# Changing a minibinder against a Bacteroidota four helix bundle protein

The target is a four helix bundle protein from Bacteroidota, possibly just one domain of it: MATIKQFEDLEIWKLARILCQDIFKIGNSSDLKTDYKLYNQINVSSGSIMDNIAEGFERNGNREFIQFLSIAKASCGETRSQLYRILDRKYITSETFETLKTATLVLSKKISAFINYLSKSDMKGSKYKSRQP

The starting design is an 87-residue minibinder: MIEDVKELLEEDPEKPPIILYEIFFVEFGLDPDELSEEDMDELPDKQEKALEKARKEYKENGMSLDEAVKMLIKELEEIKEEIKKKN

Predicted starting complex, target first:
């Protein structure tokens, strides 16, 4: 189960998917769902983590992948900031908040480590280009 | 592990960094936050040298795929153990 042929194989994408599921679920068990703007914001932010990992992978170049991974990392931070607003408005317990906050931090750190590794492994500086026909 | 290494030996080199990263930080279970900056800086080059050696043996020197896979796994594990000894 270790072949990386598509973005679904990546650990960071799998973790992002789980986070998105957990974020969606807090709307079902609290008044957050009625706070339409905040609930929509956090679902968009967390979904952007998944989607930017996927888009970066599909562009098929390390330089482009790093760019999209950087956006995904920023979306982790945005999601984490919104979790504080959700906690402050009493939509989730401290335990749920700490679990979700930790998930965003773990994911952000794994994305950062991946960016760092990719930067060092392709130091020869091939021209950036899209792989589109 | 074996399938990832086969892919490294048979695939075009566009994806090797992704696969090598997953081998070390997912399959071997190393935590990138626990590696020193020196180990993180040196790791891609060590992995690439191991891969180039195994590819040369497989593609140019007549080593079978199975033998090249075993050789590359062994070299990657040696790199892992060197990192663990330093930490």
């Amino acid at each position: 189960m270790a072949t990386i042929k598509q973005f679904e194989d990546l650990e960071i994408w799998k973790l992002a998917r789980i986070l998105c599921q957990d974020i969606f679920k807090i709307g079902n068990s609290s008044d957050l769902k009625t706070d339409y703007k905040l609930y929509n914001q956090i679902n968009v932010s967390s979904g952007s983590i998944m989607d930017n990992i996927a888009e970066g992978f599909e562009r098929n170049g390390n330089r482009e992948f790093i760019q999209f991974l950087s956006i995904a990392k920023a979306s982790c931070g945005e999601t984490r900031s919104q979790l504080y607003r959700i906690l402050d408005r009493k939509y989730i317990t401290s335990e749920t908040f700490e679990t979700l906050k930790t998930a965003t931090l773990v994911l952000s750190k794994k994305i950062s480590a991946f960016i760092n590794y990719l930067s060092k492994s392709d130091m020869k500086g091939s021209k950036y280009k899209s792989r589109q026909p | 592990m074996i399938e990832d290494v086969k892919e490294l030996l048979e695939e075009d080199p566009e994806k090797p960094p992704i696969i090598l990263y997953e081998i070390f930080f997912v399959e071997f279970g190393l935590d990138p936050d626990e590696l020193s900056e020196e180990d993180m800086d040196e790791l891609p080059d060590k992995q690439e040298k191991a891969l180039e050696k195994a590819r040369k043996e497989y593609k140019e020197n007549g080593m079978s795929l199975d033998e090249a896979v075993k050789m590359l796994i062994k070299e990657l594990e040696e790199i892992k153990e060197e990192i663990k000894k330093k930490n």

The binder's helix 2 lies against a largely hydrophobic patch formed by the target's I4, F57, F65, A113 and F114. Helix 3 meets the target's Y117, K120 and S121, while helix 1 reaches its N-terminus.

All structures here are models, and effects on binding are computed from them, not measured. Each step changes the template, meaning the best design so far, and is compared with it.

## Step 1: I to L at position 18

With L at position 18, predicted binding falls. The binder's I18, in helix 2, nestles among the target's I4, F57, F65 and F114, whereas the variant cannot be placed reliably. Leucine is just as large and greasy but branches farther from the backbone, which suggests that this pocket cares about shape. I18 stays.

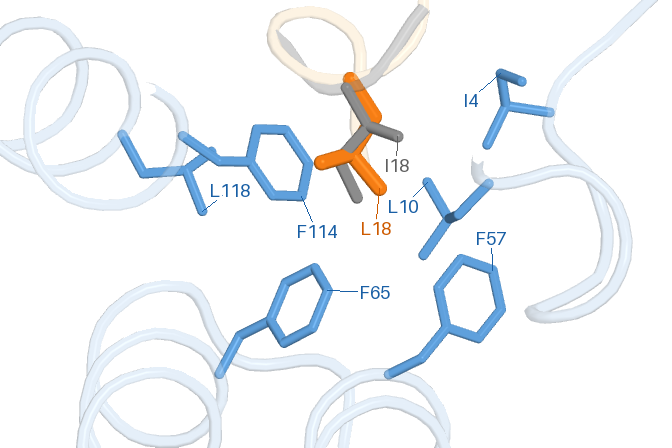
I to L at position 18 near the target's I4, F57, F65 and F114, with the old side chain gray, the new one orange and target residues blue. Dashes in these pictures mark polar contacts in a single prediction; only those that persist from model to model count as bonds in the text.

## Step 2: E to R at position 48

Carrying R at position 48, the binder is about unchanged in predicted binding. E48, in helix 3, only grazes the target's S121, and arginine finds no lasting partner. With so little contact, reversing the charge seems to cost little. The template keeps E48.

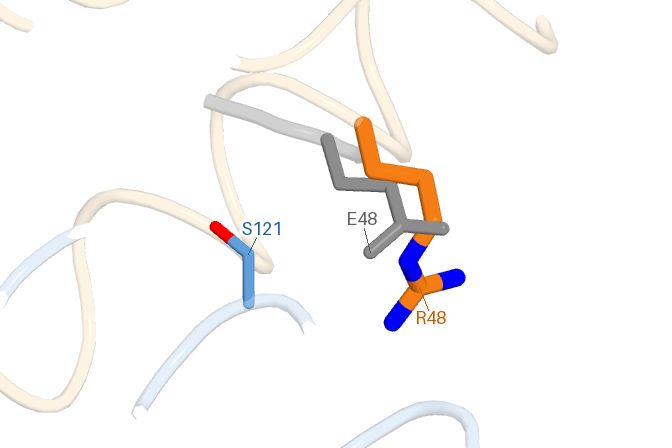
E to R at position 48, beside the target's S121.

## Step 3: Y to S at position 21, P to L at position 44

The modelled interaction of this variant loses a great deal of strength. The template's Y21, in helix 2, rests on the target's A113, F114 and Y117, and its P44, in helix 3, rests on Y117 and S121. The variant has no dependable binding position. Serine gives up a broad ring and leucine adds bulk, so either could spoil the fit. Neither is kept.

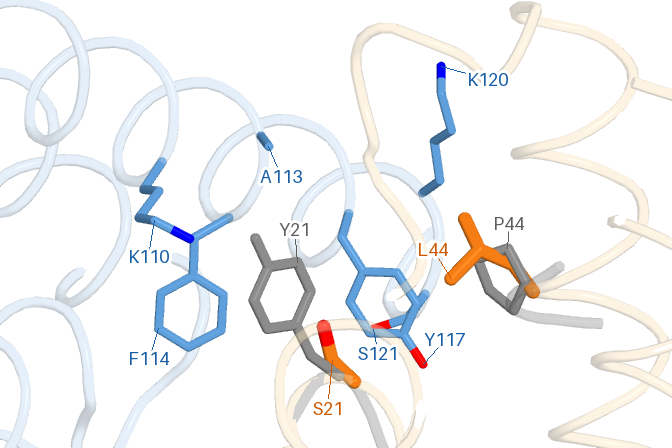
Y to S at position 21 and P to L at position 44, overlaid on the template's pose near the target's A113, F114, Y117 and S121.

## Step 4: E to P at position 14, P to E at position 17, Q to L at position 47

Where these changes are made, predicted affinity climbs. In helix 2, P17 rests on the target's S121; E17 keeps that contact, reaches M123 and hydrogen bonds to N62. In helix 3, L47 gives up glutamine's hydrogen bond to the target's Y117 but still lies against it, a natural job for a nonpolar side chain. Loop position 14 goes from slight contact to nothing steady.

The binder also shifts: its P16 meets the target's M123, and its Y21 and E48 hydrogen bond to the backbone of F114 and D122, respectively. No single change can claim the gain, and all three enter the template.

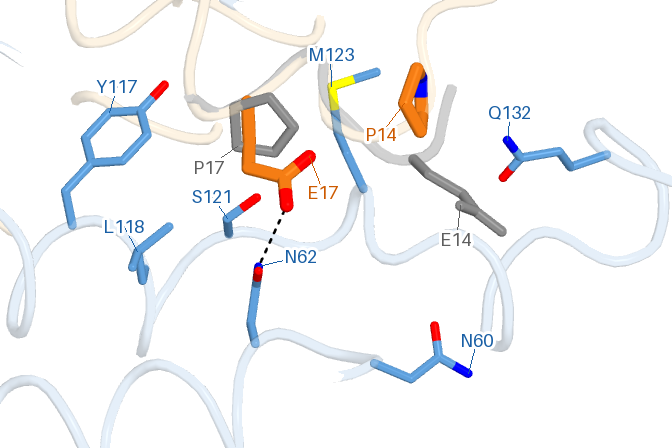
P to E at position 17 and E to P at position 14, with the target's N60, N62, S121 and M123.

## Step 5: K to I at position 15, F to M at position 28

Set against the template, this variant is predicted to bind better. The binder's loop residue K15 touches the target's F57 and hydrogen bonds to its backbone. I15 trades that bond for wider packing, on I4, K5, F57, K127 and Y128. Nearby, the binder's P14 forms backbone hydrogen bonds with the target's S126 and K127, and I18 exchanges the target's I4 for Y128, though E17 leaves S121.

Position 28, in helix 2, has no steady contact either way. A more hydrophobic loop is thus a plausible explanation, but it is not tested alone. Both changes carry forward.

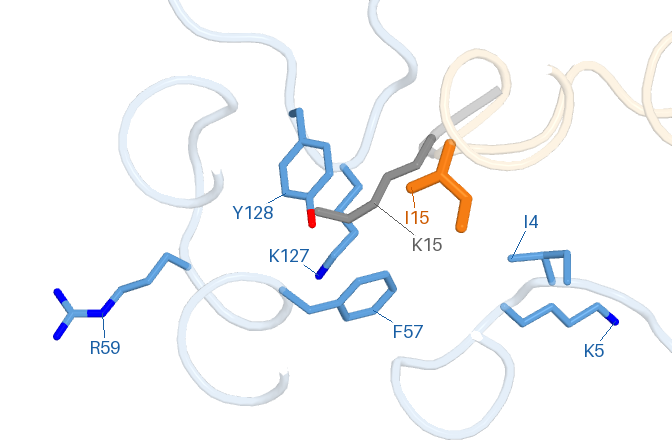
K to I at position 15, among the target's I4, K5, F57, K127 and Y128.

## Step 6: D to I at position 4, I to R at position 18, D to S at position 33

Together, these changes produce much looser predicted binding, and the model finds no convincing placement. In the template, D4 in helix 1 brushes the target's N-terminus, loop residue D33 makes a salt bridge to the target's K109, and I18 sits against F57, F65, F114 and Y128. Burying arginine's charge among those rings is a likely problem, although serine also removes the charge that paired with K109. All three are dropped.

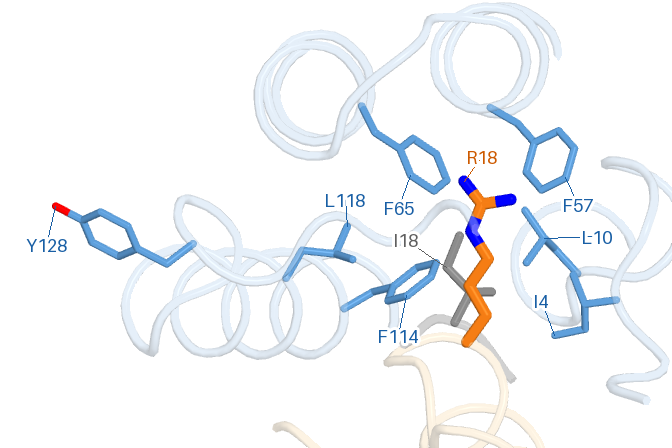
I to R at position 18, with the target's F57, F65, F114 and Y128.

## Step 7: E to R at position 48

With R at position 48 in the present template, predicted binding falls. E48 now hydrogen bonds to the target's S121 and packs against S121 and M123, whereas arginine merely skims Y128. The binder shifts, gaining some contacts elsewhere but losing P14's backbone bonds. Unlike in step 2, the glutamate appears to have a job to lose, and it stays.

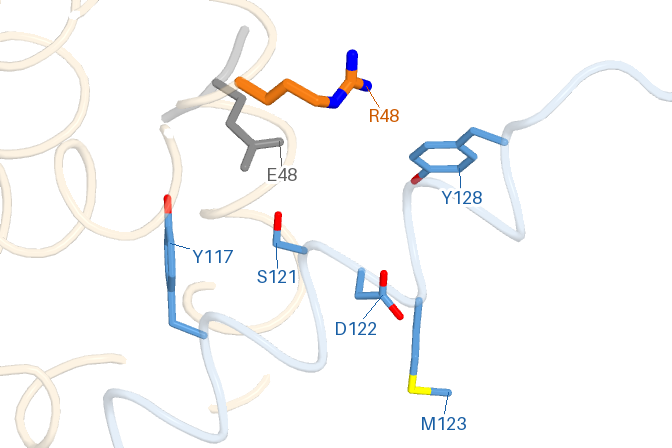
E to R at position 48, near the target's S121, M123 and Y128.

## Step 8: E to N at position 11

Carrying N at position 11, the binder improves in predicted binding. Neither side chain at this helix 1 position touches the target steadily. The binder even loses P14's backbone bonds to the target's S126 and K127, along with I15's packing on K127, so the contacts do not explain the gain. N11 joins the template.

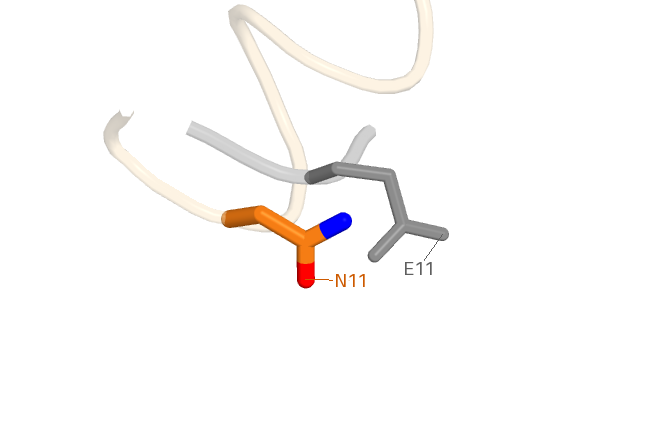
E to N at position 11, with no target residue close enough to draw.

## Step 9: I to M at position 15, Y to N at position 21

This variant's interaction is predicted to lose much of the template's strength. Loop residue I15, now resting on the target's N60 and G61, gives way to a methionine that touches F57 and K127. In helix 2, N21 still meets the target's F114 and Y117 but loses A113. A small polar amide probably covers this surface poorly, though methionine may share the blame. Neither is kept.

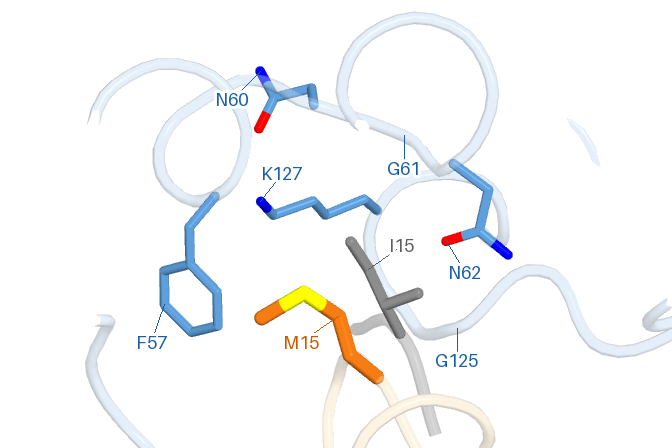
I to M at position 15, near the target's F57, N60, G61 and K127.

## Step 10: L to P at position 51

Where proline replaces L51, predicted affinity drops sharply. The leucine, in helix 3, lies against the target's M123, a good hydrophobic match. Proline loses that contact, and the binder's I19 comes away from the target's I4. Proline also lacks the backbone NH that a helix uses, so it may disturb the binder's own structure. L51 stays.

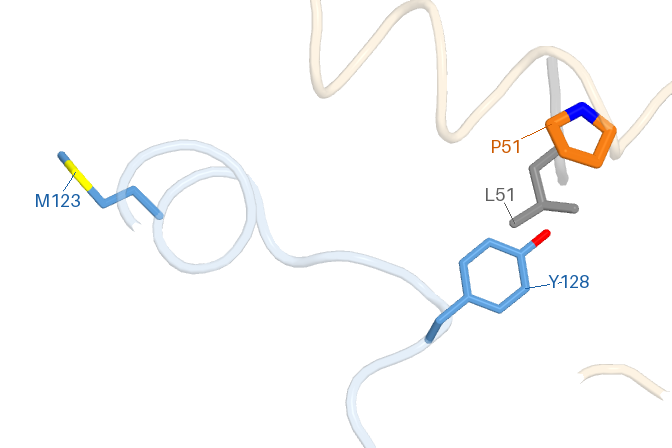
L to P at position 51, with the target's M123 and Y128.

## Step 11: E to R at position 48

Set against the template, which now includes N11, this variant is far inferior in predicted binding. Arginine holds none of E48's contacts from helix 3 to the target's S121 and M123. The binder's P16 also leaves M123, and E17 loses its hydrogen bond to the target's N62. Once engaged, E48 seems to help seat this whole edge of the interface. It is retained.

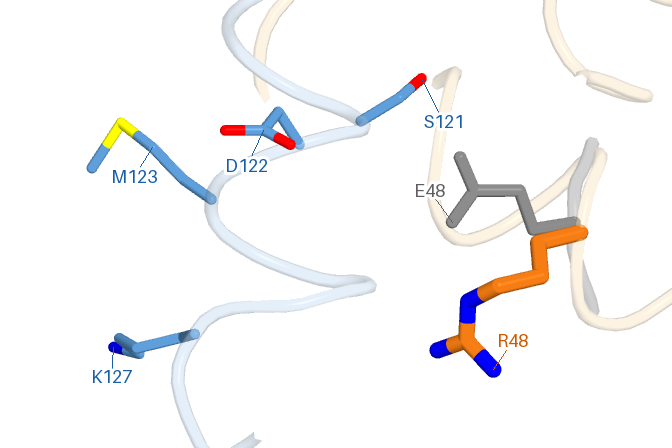
E to R at position 48, beside the target's S121, D122 and M123.

## Step 12: I to L at position 19

Leucine at position 19 produces much looser predicted binding. Both side chains pack from helix 2 onto the target's I4. In the variant, the binder's I18 touches that residue too, while its D4 loses a hydrogen bond to the same residue's backbone. Side-chain shape may matter here, but these modest differences hardly account for so large a drop. I19 stays.

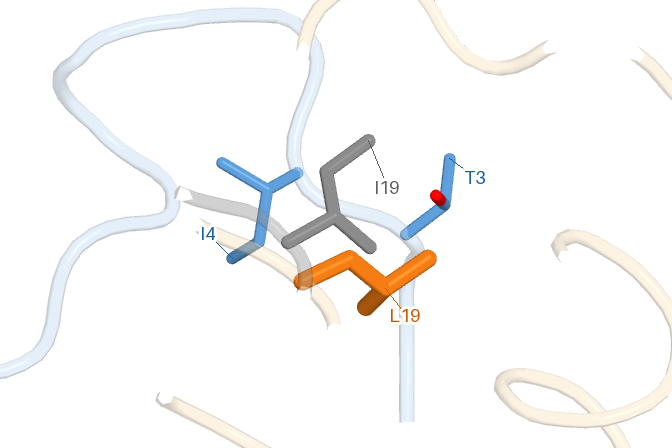
I to L at position 19, next to the target's T3 and I4.

## Step 13: Y to W at position 21, E to L at position 48

With these two changes in place, predicted binding falls steeply. W21, in helix 2, covers the target's A113, F114 and Y117, as tyrosine does. L48, in helix 3, cannot make glutamate's hydrogen bond and only brushes the target's S121 and S126. As in step 11, the binder's P16 leaves M123 and E17 leaves N62, here turning to Y117 and S121. That echo points toward the loss of E48, without clearing the larger ring. Both changes are dropped.

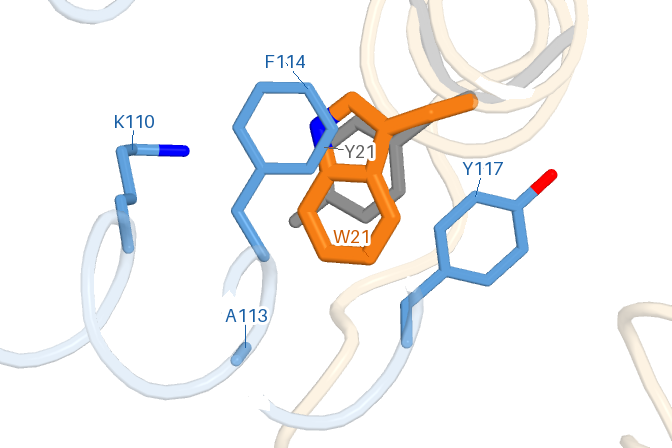
Y to W at position 21, against the target's A113, F114 and Y117.

## Step 14: E to P at position 27, L to I at position 47, E to Q at position 52

Carrying these changes, the binder is badly impaired in predicted binding. In helix 3, I47 loses leucine's contact with the target's Y117, and the binder's L43 comes off that ring too. E27 and E52 lose only faint contacts, with the target's N-terminus and M123 respectively. Uncovering Y117 could be the cause, as could putting a proline into helix 2. None is kept.

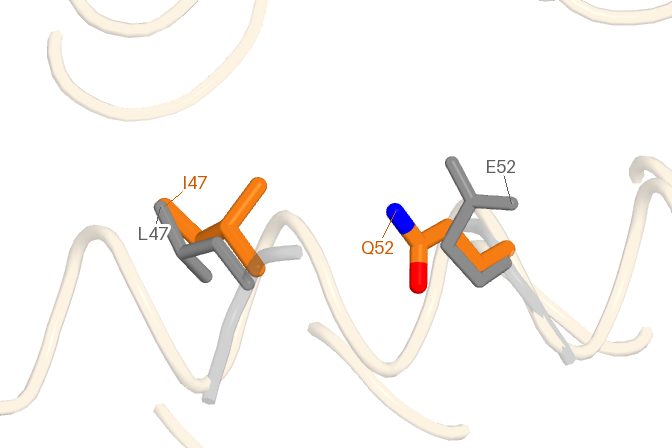
L to I at position 47 and E to Q at position 52, with the template overlaid on the new pose and no target residue close enough to draw.

## Step 15: E to K at position 22, D to Q at position 33

The modelled interaction of this variant is far weaker than the template's, and its placement is uncertain. E22, in helix 2, lies against the target's I4 and L10 and hydrogen bonds to the backbone of the target's E11. Lysine cannot accept a hydrogen bond as glutamate does. Loop residue D33 now only grazes the target's K109, making position 22 the likelier, though unproven, cause. Both changes are dropped.

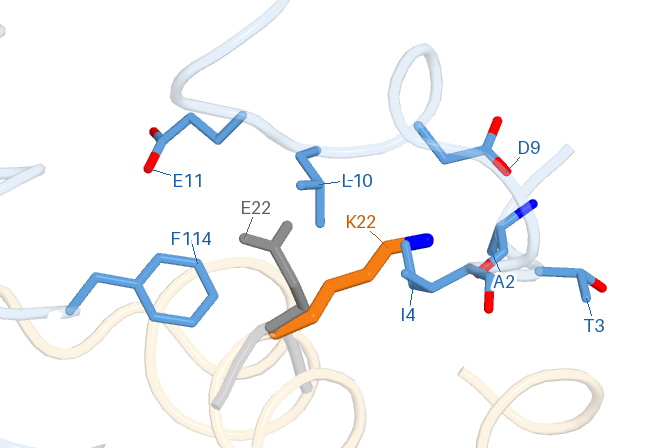
E to K at position 22, overlaid on the template's pose near the target's I4, L10 and E11.

## Step 16: E to K at position 52

Where lysine replaces E52, predicted affinity is roughly preserved. The glutamate, in helix 3, just skims the target's M123, and lysine has no steady contact. This position probably lies too far toward the rim for its charge to matter much. The template keeps E52.

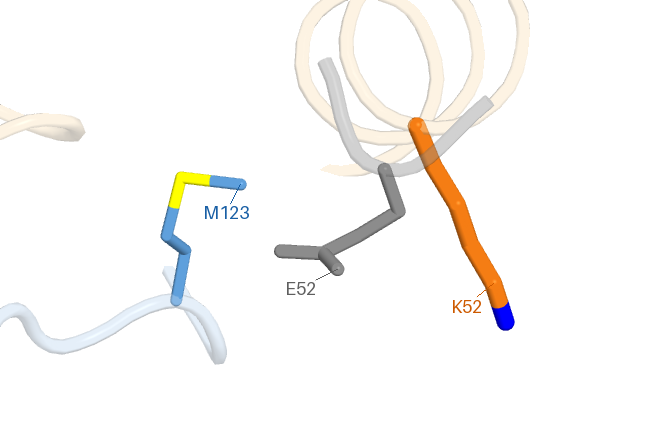
E to K at position 52, near the target's M123.

## The best design

The best design comes from step 8 and carries N11, P14, I15, E17, M28 and L47. It is predicted to bind far better than the start, with a confidently modelled interface.

Its sequence is: MIEDVKELLENDPPIPEIILYEIFFVEMGLDPDELSEEDMDELPDKLEKALEKARKEYKENGMSLDEAVKMLIKELEEIKEEIKKKN

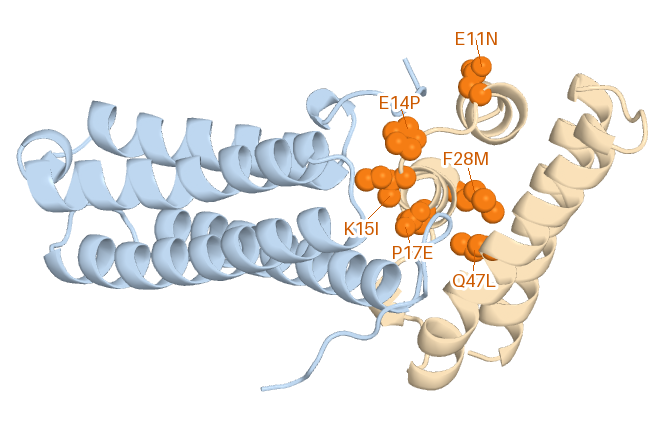
The whole final complex, with the target pale blue, the binder pale orange and side chains that differ from the start as orange spheres.

## What this target wants

The predictions favor a closely fitted hydrophobic center. The binder's I18 sits against the target's F57, F65 and F114, and I19 against its I4; even leucine does worse at either position. Y21 spans the target's A113, F114 and Y117, while L43, P44 and L47 cover Y117 from helix 3. L51 meets the target's M123, and I15 rests on its N60 and G61. The evidence for positions 15, 21, 44 and 47 comes only from combined changes.

Around that center, the models favor glutamates able to hydrogen bond: the binder's E17 to the target's N62, E22 to the backbone of its E11, and E48 to its S121. E48 has the most direct support, and only once it is engaged. The binder's D12 and D41 add salt bridges to the target's K124 and K120, though neither is tested.

The predictions argue against charge in the aromatic pocket, small polar residues at position 21, new prolines within helices 2 and 3, and positive side chains in place of engaged glutamates. A rim position such as 52 appears to leave more freedom.